The target is the protein GrpE from Candidatus Magasanikbacteria. The site is a mostly helical surface with many hydrophobic side chains, and the binder is a 72-residue minibinder that meets it with two helices. Nothing here comes from a binding experiment: every structure and outcome is a prediction.

Target sequence: MTEETANNDQNDIPVDKAAEYLAGWQRAQADYANLQREVTAQRIEMGKHATAEVVLSFLPVYDYFKRALAHTPPDAEQSPAIKNWFAGTAHIAQMFKMTLAQFGVEEIEVVGKPFDPHTMDAVKEEAREGIAAGTVAEEIEGGYKMGDKILKPAKVVVAGDATPSGGVAGPSPEEDTGRS

Starting binder: MKREEELKKLLKELKESLKELEEAHEKYMEAVKNGEDASEKLKAFKAATANVVYNYDVILEFIKEEKEEAKQ

Predicted structure:
Amino acid sequence: MTEETANNDQNDIPVDKAAEYLAGWQRAQADYANLQREVTAQRIEMGKHATAEVVLSFLPVYDYFKRALAHTPPDAEQSPAIKNWFAGTAHIAQMFKMTLAQFGVEEIEVVGKPFDPHTMDAVKEEAREGIAAGTVAEEIEGGYKMGDKILKPAKVVVAGDATPSGGVAGPSPEEDTGRS
Amino acid sequence: MKREEELKKLLKELKESLKELEEAHEKYMEAVKNGEDASEKLKAFKAATANVVYNYDVILEFIKEEKEEAKQ
Repeated sequence: MTEETANNDQNDIPVDKAAEYLAGWQRAQADYANLQREVTAQRIEMGKHATAEVVLSFLPVYDYFKRALAHTPPDAEQSPAIKNWFAGTAHIAQMFKMTLAQFGVEEIEVVGKPFDPHTMDAVKEEAREGIAAGTVAEEIEGGYKMGDKILKPAKVVVAGDATPSGGVAGPSPEEDTGRS
Repeated sequence: MKREEELKKLLKELKESLKELEEAHEKYMEAVKNGEDASEKLKAFKAATANVVYNYDVILEFIKEEKEEAKQ
């Protein structure tokens, strides 16, 4: 009778058009889910890089407080106000140390250990009484690692050989001592 | 990203506040060594210390917020 349902096709949504829209909507939902996973993965990776940058920025602050505490004047020379500052600073240093530990940072123990150029940088070599040559006598700046990675080598004073004036009236003829 | 740039700014402020703390510390100790009235320099030294701790706390809060958003 009337084939004028063709005019309705321009204004109506036939069944196969509705199925096309549904498939398009389902594809958009899948694309959104994939984007969400990609964004999540990117945020996790950015978090790892941000943690490393934060750690490297915290190390000089922690080193400052460690050095400040190590050079505290004797108690008799401190005003009450400066004593209170040092007491509070010990807490601040512990706060930084704990935060670094939560990020997986370990301080490299160096004092009393043999010098190791992989983890240490010798800024000075000095004879020290009671300390064998080649042993770390003093830590100048802390060394830090994160897992197997050295973040910063320790800066140390290494005990050197005693000067020849110590306990020997000058060396014997040099080759005679080297034969053992 | 804008949040990565914000972190860089916060880390720069921490670094600058540490430099200011080191300077305030030196000025205080110099005044004491010279027998000068160091009371204002001690206030500045303490304030610079608090500012470093403040910048540290801001950075930790920023990282905490990043981790919480990543869990969603």

Binder helix 1 runs along target A50, V54, V61 and Y64, while helix 2 faces target F58, F65, W85 and T99. Below, substituted positions belong to the binder, and the residues they touch belong to the target.

## Design 1

Helix 1 takes L to I at position 7, L to Y at 18, L to A at 21 and E to I at 22. L7 touches A50 and V54, L18 covers P60, V61 and Y64, L21 meets Y64 and F65, and E22 leans on Y64. The design is predicted to bind worse than the start, with no reliable placement. Reshaping several neighbors of Y64 may spoil the fit.

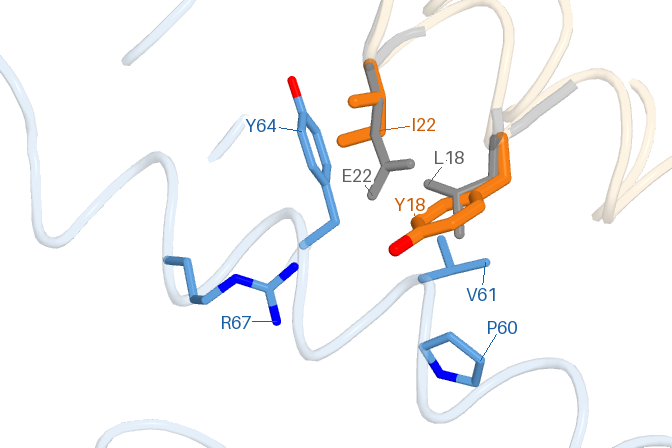
L to Y at 18 and E to I at 22 near target P60, V61, Y64 and R67, with old side chains gray, new ones orange and target residues blue. Only one of the repeated predictions is pictured each time, with dashes for its possible hydrogen bonds; the text counts only contacts that most of the models share.

## Design 2

The substitutions are L to Y at position 7, L to M at 18, L to F at 42 and E to S at 66. L7 and L18 sit as before, L42 touches A81, and E66 has no lasting partner. The predicted loss is large, and the binding mode becomes uncertain. Aromatic rings may crowd spaces that suit leucine, though no substitution is isolated.

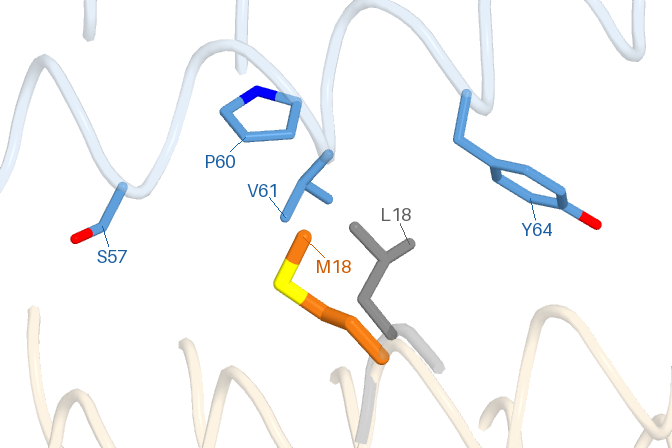
L to M at 18 near target S57, P60, V61 and Y64.

## Design 3

This design combines L to A at position 21, H to R at 25, I to D at 63 and E to R at 69. L21 meets Y64 and F65, H25 hydrogen-bonds to Y64, I63 touches V54, and E69 is free. It underperforms badly in silico, without a dependable pose. Alanine removes hydrophobic bulk and aspartate puts charge beside a valine, both plausible costs.

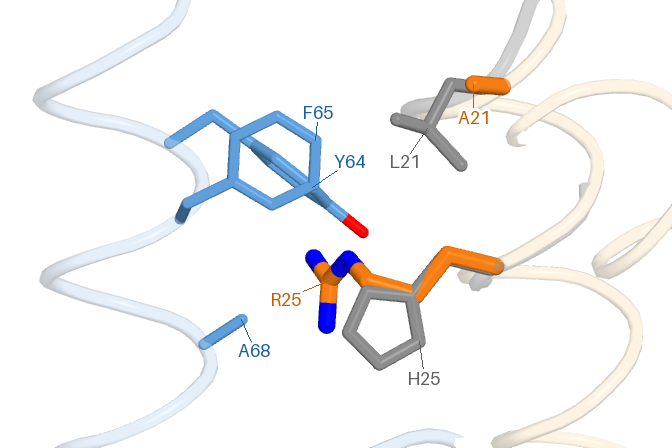
H to R at 25 and L to A at 21 near target Y64, F65 and A68.

## Design 4

Here we have E to A at position 22 and V to I at 52, where the old residues touch Y64 and F65 respectively. The pair is predicted to impair binding severely, leaving the placement unresolved. Alanine may uncover Y64, or isoleucine's extra carbon may crowd F65.

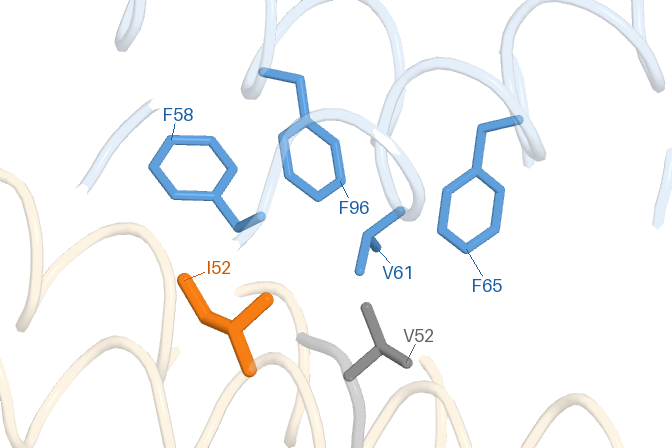
V to I at 52 near target F58, V61, F65 and F96.

## Design 5

Helix 2 takes N to L at position 55 and E to Q at 65, neither of which regularly touches the target. The predicted gain is large, and this becomes the running best. The new residues stay off the interface too, so contacts don't explain it. Leucine favors helices more than asparagine does and glutamine removes a charge, so the effect may be indirect.

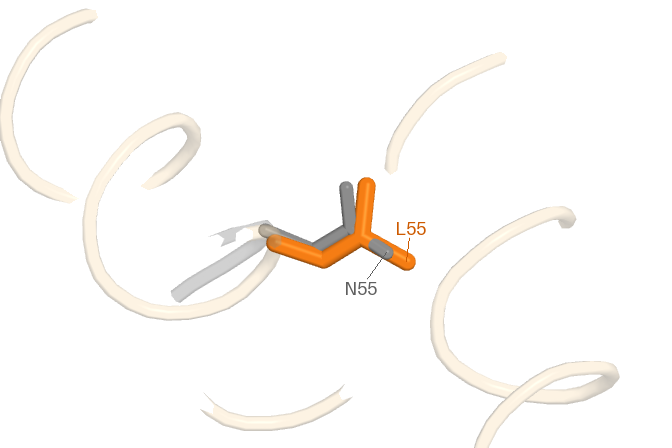
N to L at 55, with no target residue close enough to draw.

## Design 6

The substitutions are E to M at position 4, which touches M46, and K to L at 67, which grazes T51 and F103. Predicted binding is essentially unchanged, so neither is kept. M4 now meets A50 and L67 meets G47, apparently trading one peripheral contact for another.

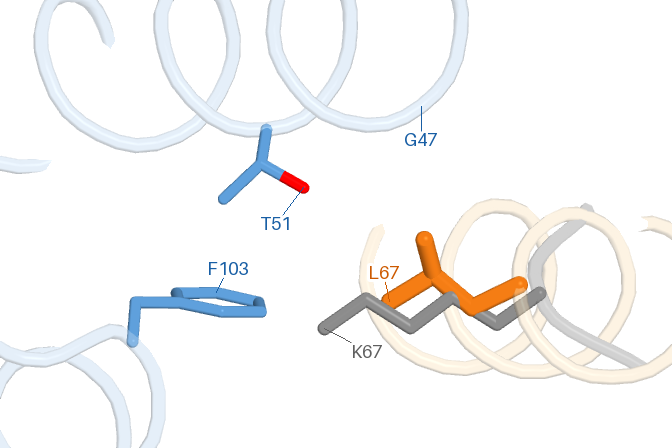
K to L at 67 near target G47, T51 and F103.

## Design 7

This one has L to Y at position 14, L to M at 21, Y to I at 28 and I to L at 63. L14 nestles among S57, F58 and V61, L21 meets Y64 and F65, Y28 touches I82, and I63 covers A50 and V54. It is predicted to bind far worse, with no trustworthy pose. Tyrosine may be too large for position 14, although the other substitutions could contribute.

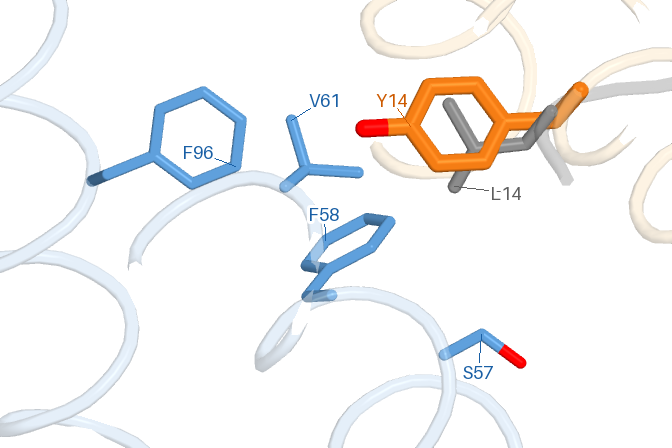
L to Y at 14 near target S57, F58, V61 and F96.

## Design 8

The substitutions are S to A at position 17, K to E at 41, F to D at 45 and D to N at 57. Only F45 engages the target, at I82 and W85. The design outperforms the running best in silico and replaces it, carrying these substitutions forward with L55 and Q65.

D45 just brushes Y64 and W85, and the others remain unengaged. Binder H25 gains contact with W85, M29 with T72 and L42 with A81, while binder H25 and T49 lose their hydrogen bonds to Y64 and W85. Removing the bulky ring may let its neighbors settle closer, but the credit cannot be divided.

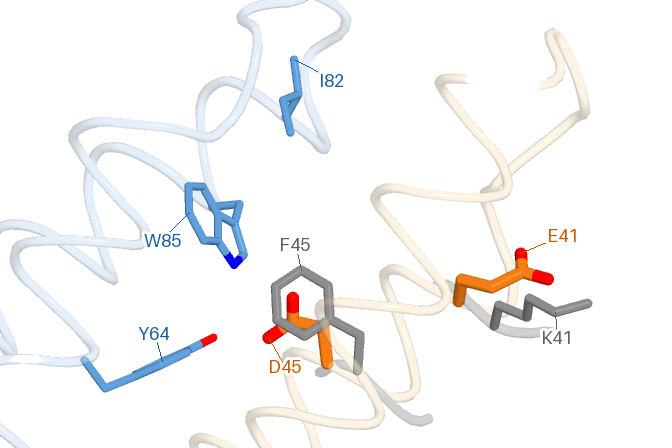
F to D at 45 and K to E at 41 near target Y64, I82 and W85.

## Design 9

Here the substitutions are L to I at position 21, E to F at 22, I to V at 59 and E to F at 69. L21 meets Y64 and F65, E22 touches Y64 and forms a salt bridge with R67, I59 covers V54 and F58, and E69 skims R43. A large predicted loss follows, and the model cannot place the binder with confidence. Phenylalanine cannot make that salt bridge, and the altered aliphatic shapes may fit less snugly.

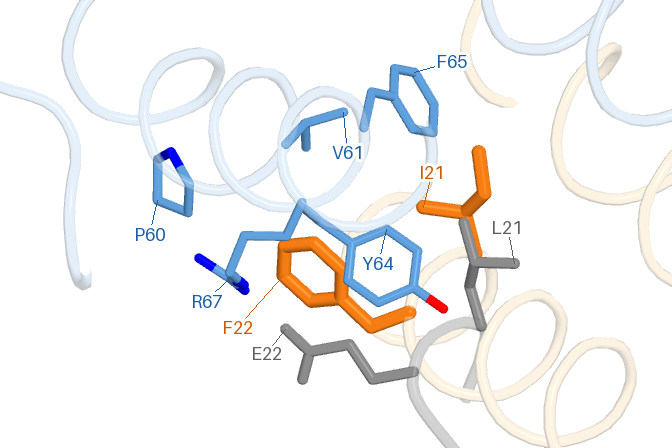
E to F at 22 and L to I at 21 near target Y64, F65 and R67.

## Design 10

This design brings L to I at position 18, L to K at 42, T to I at 49 and I to M at 59. L18 covers P60, V61 and Y64, L42 meets A81 and W85, T49 touches F65, and I59 meets V54 and F58. It underperforms heavily in silico, and its pose is uncertain. Lysine adds charge to a hydrophobic contact, and the other swaps may fit poorly despite being nonpolar.

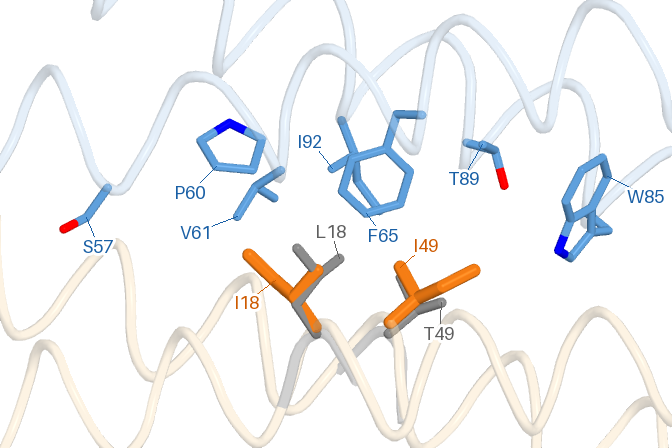
L to I at 18 and T to I at 49 near target P60, V61, F65 and W85.

## Design 11

E to M at position 4, now unengaged, comes with I to Y at 63, which covers A50 and V54. Predicted binding holds level, and the running best stays. M4 reaches H49 and A50, while Y63 keeps the old contacts, adds F103 and hydrogen-bonds to T51. Binder K8 gains E53, but binder I59 loses V54, perhaps offsetting the additions.

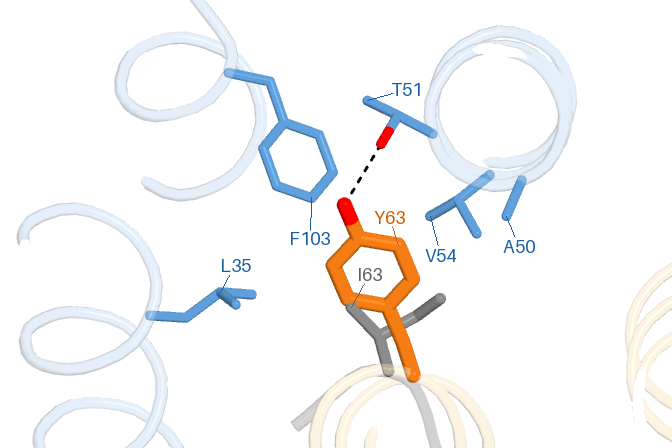
I to Y at 63 near target A50, T51, V54 and F103.

## Design 12

The substitutions are M to F at position 29, L to V at 42, K to S at 46 and L to V at 60. M29 touches T72 and P73, L42 meets A81 and W85, K46 hydrogen-bonds to N84, and L60 covers F58, T99 and F103. Together they are predicted to impair binding.

F29 moves to I82 and W85, V42 and S46 disengage, and V60 keeps only F58. Binder E22 also loses its salt bridge. The shorter side chains probably lack reach, which new contacts from binder Y28 and V52 do not make up for.

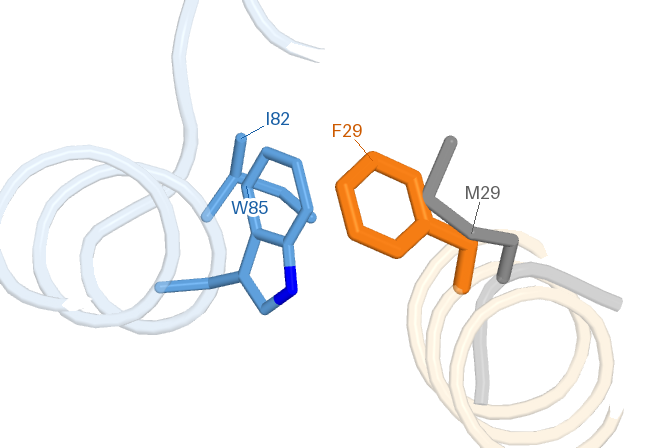
M to F at 29 near target I82 and W85.

## Design 13

This one combines K to S at position 2, D to Y at 45, L to N at 55 and I to L at 63. K2 and L55 are unengaged, D45 brushes Y64 and W85, and I63 covers A50 and V54. It performs about equally in silico and is not adopted.

Y45 hydrogen-bonds to Y64 and touches F86, and L63 keeps V54, but the contacts gained in design 8 disappear. Position 45 seems to allow alternative arrangements. Undoing L55 brings no net predicted cost here, which cautions against crediting it alone for design 5.

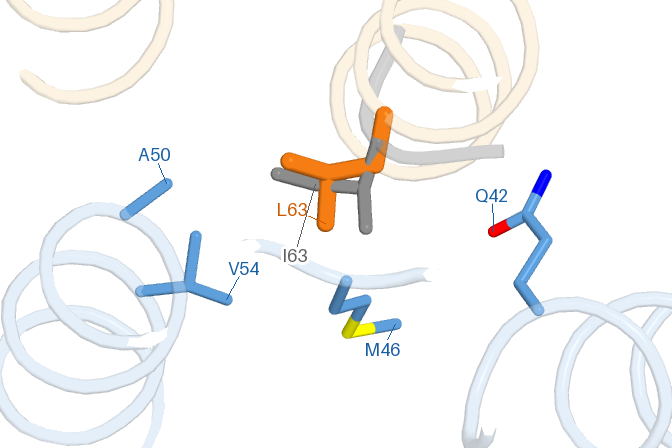
I to L at 63 near target M46, A50 and V54.

## Design 14

I to Y at position 63, which covers A50 and V54, is paired with K to L at 67, now unengaged. The design is predicted to bind worse. The pose shifts: Y63 touches L35, V39 and A50 and hydrogen-bonds to T51, while L67 grazes L35 and V39. Binder L7 loses A50, and binder M29 loses T72 and P73. Each substitution was tolerated in another combination, so together they may draw the binder toward a competing patch.

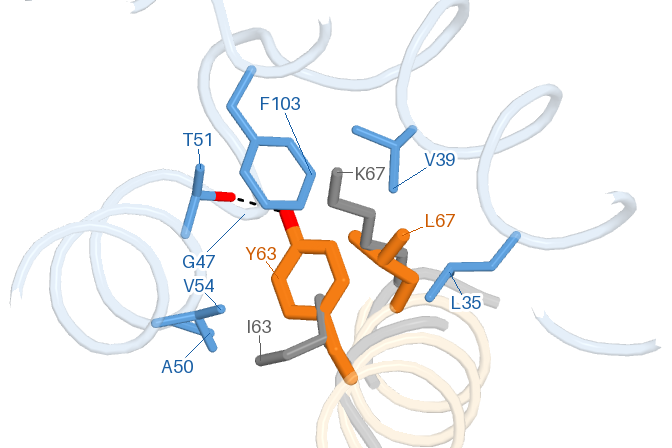
I to Y at 63 and K to L at 67 near target L35, V39, A50 and T51.

## Design 15

K to S at the unengaged position 2 accompanies I to Y at 63, again from its seat on A50 and V54. There is no appreciable predicted change, and neither is kept. Y63 hydrogen-bonds to T51 and touches F103, while binder M29 loses T72 and binder L42 loses A81. Gains at one end may be canceled at the other.

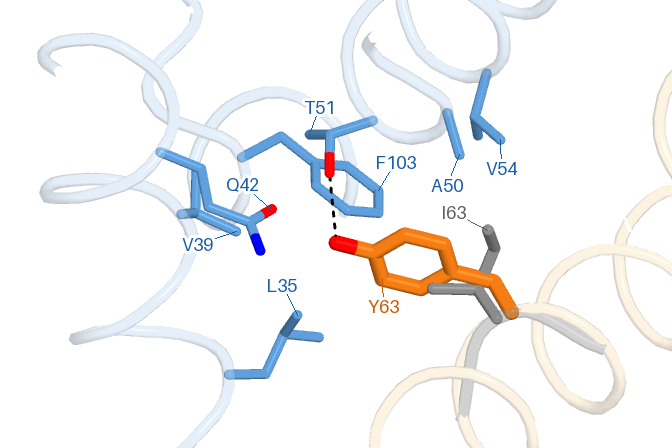
I to Y at 63 near target T51, V54 and F103.

## What the predictions favor

The overall best is design 8, which is predicted to bind far better than the start, with a confidently modelled interface. It carries A17, E41, D45, L55, N57 and Q65.

Final binder: MKREEELKKLLKELKEALKELEEAHEKYMEAVKNGEDASEELKADKAATANVVYLYNVILEFIKQEKEEAKQ

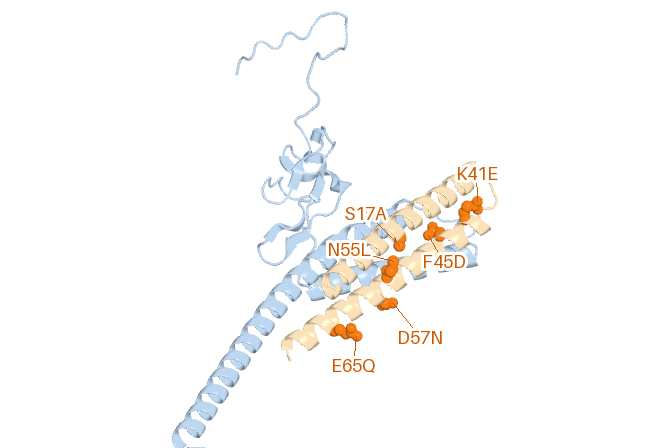
The final complex, with the target pale blue, the binder pale orange and side chains that differ from the start as orange spheres.

The predictions favor leucines at binder positions 7, 11, 14, 18 and 21, along the target strip from A50 to F65. Every design altering binder L18, L21 or E22 shows a predicted loss, though always alongside other substitutions. Glutamate at 22 suits target Y64 and R67.

On helix 2, compact T49 and V52 fit target F65, and aliphatic I59 and L60 cover target F58. Binder Y56, never varied, lies among target F58, M95 and F96 and hydrogen-bonds to T99. At the edge, the models favor the reach of binder M29, L42 and K46, while position 45 need not be aromatic. Position 63 tolerates isoleucine, leucine or tyrosine, but tyrosine is best not paired with L67.

The predictions argue against resizing the central hydrophobic side chains, putting charge in their place, or adding peripheral contacts for their own sake. They favor preserving that core and exploring the positions around it.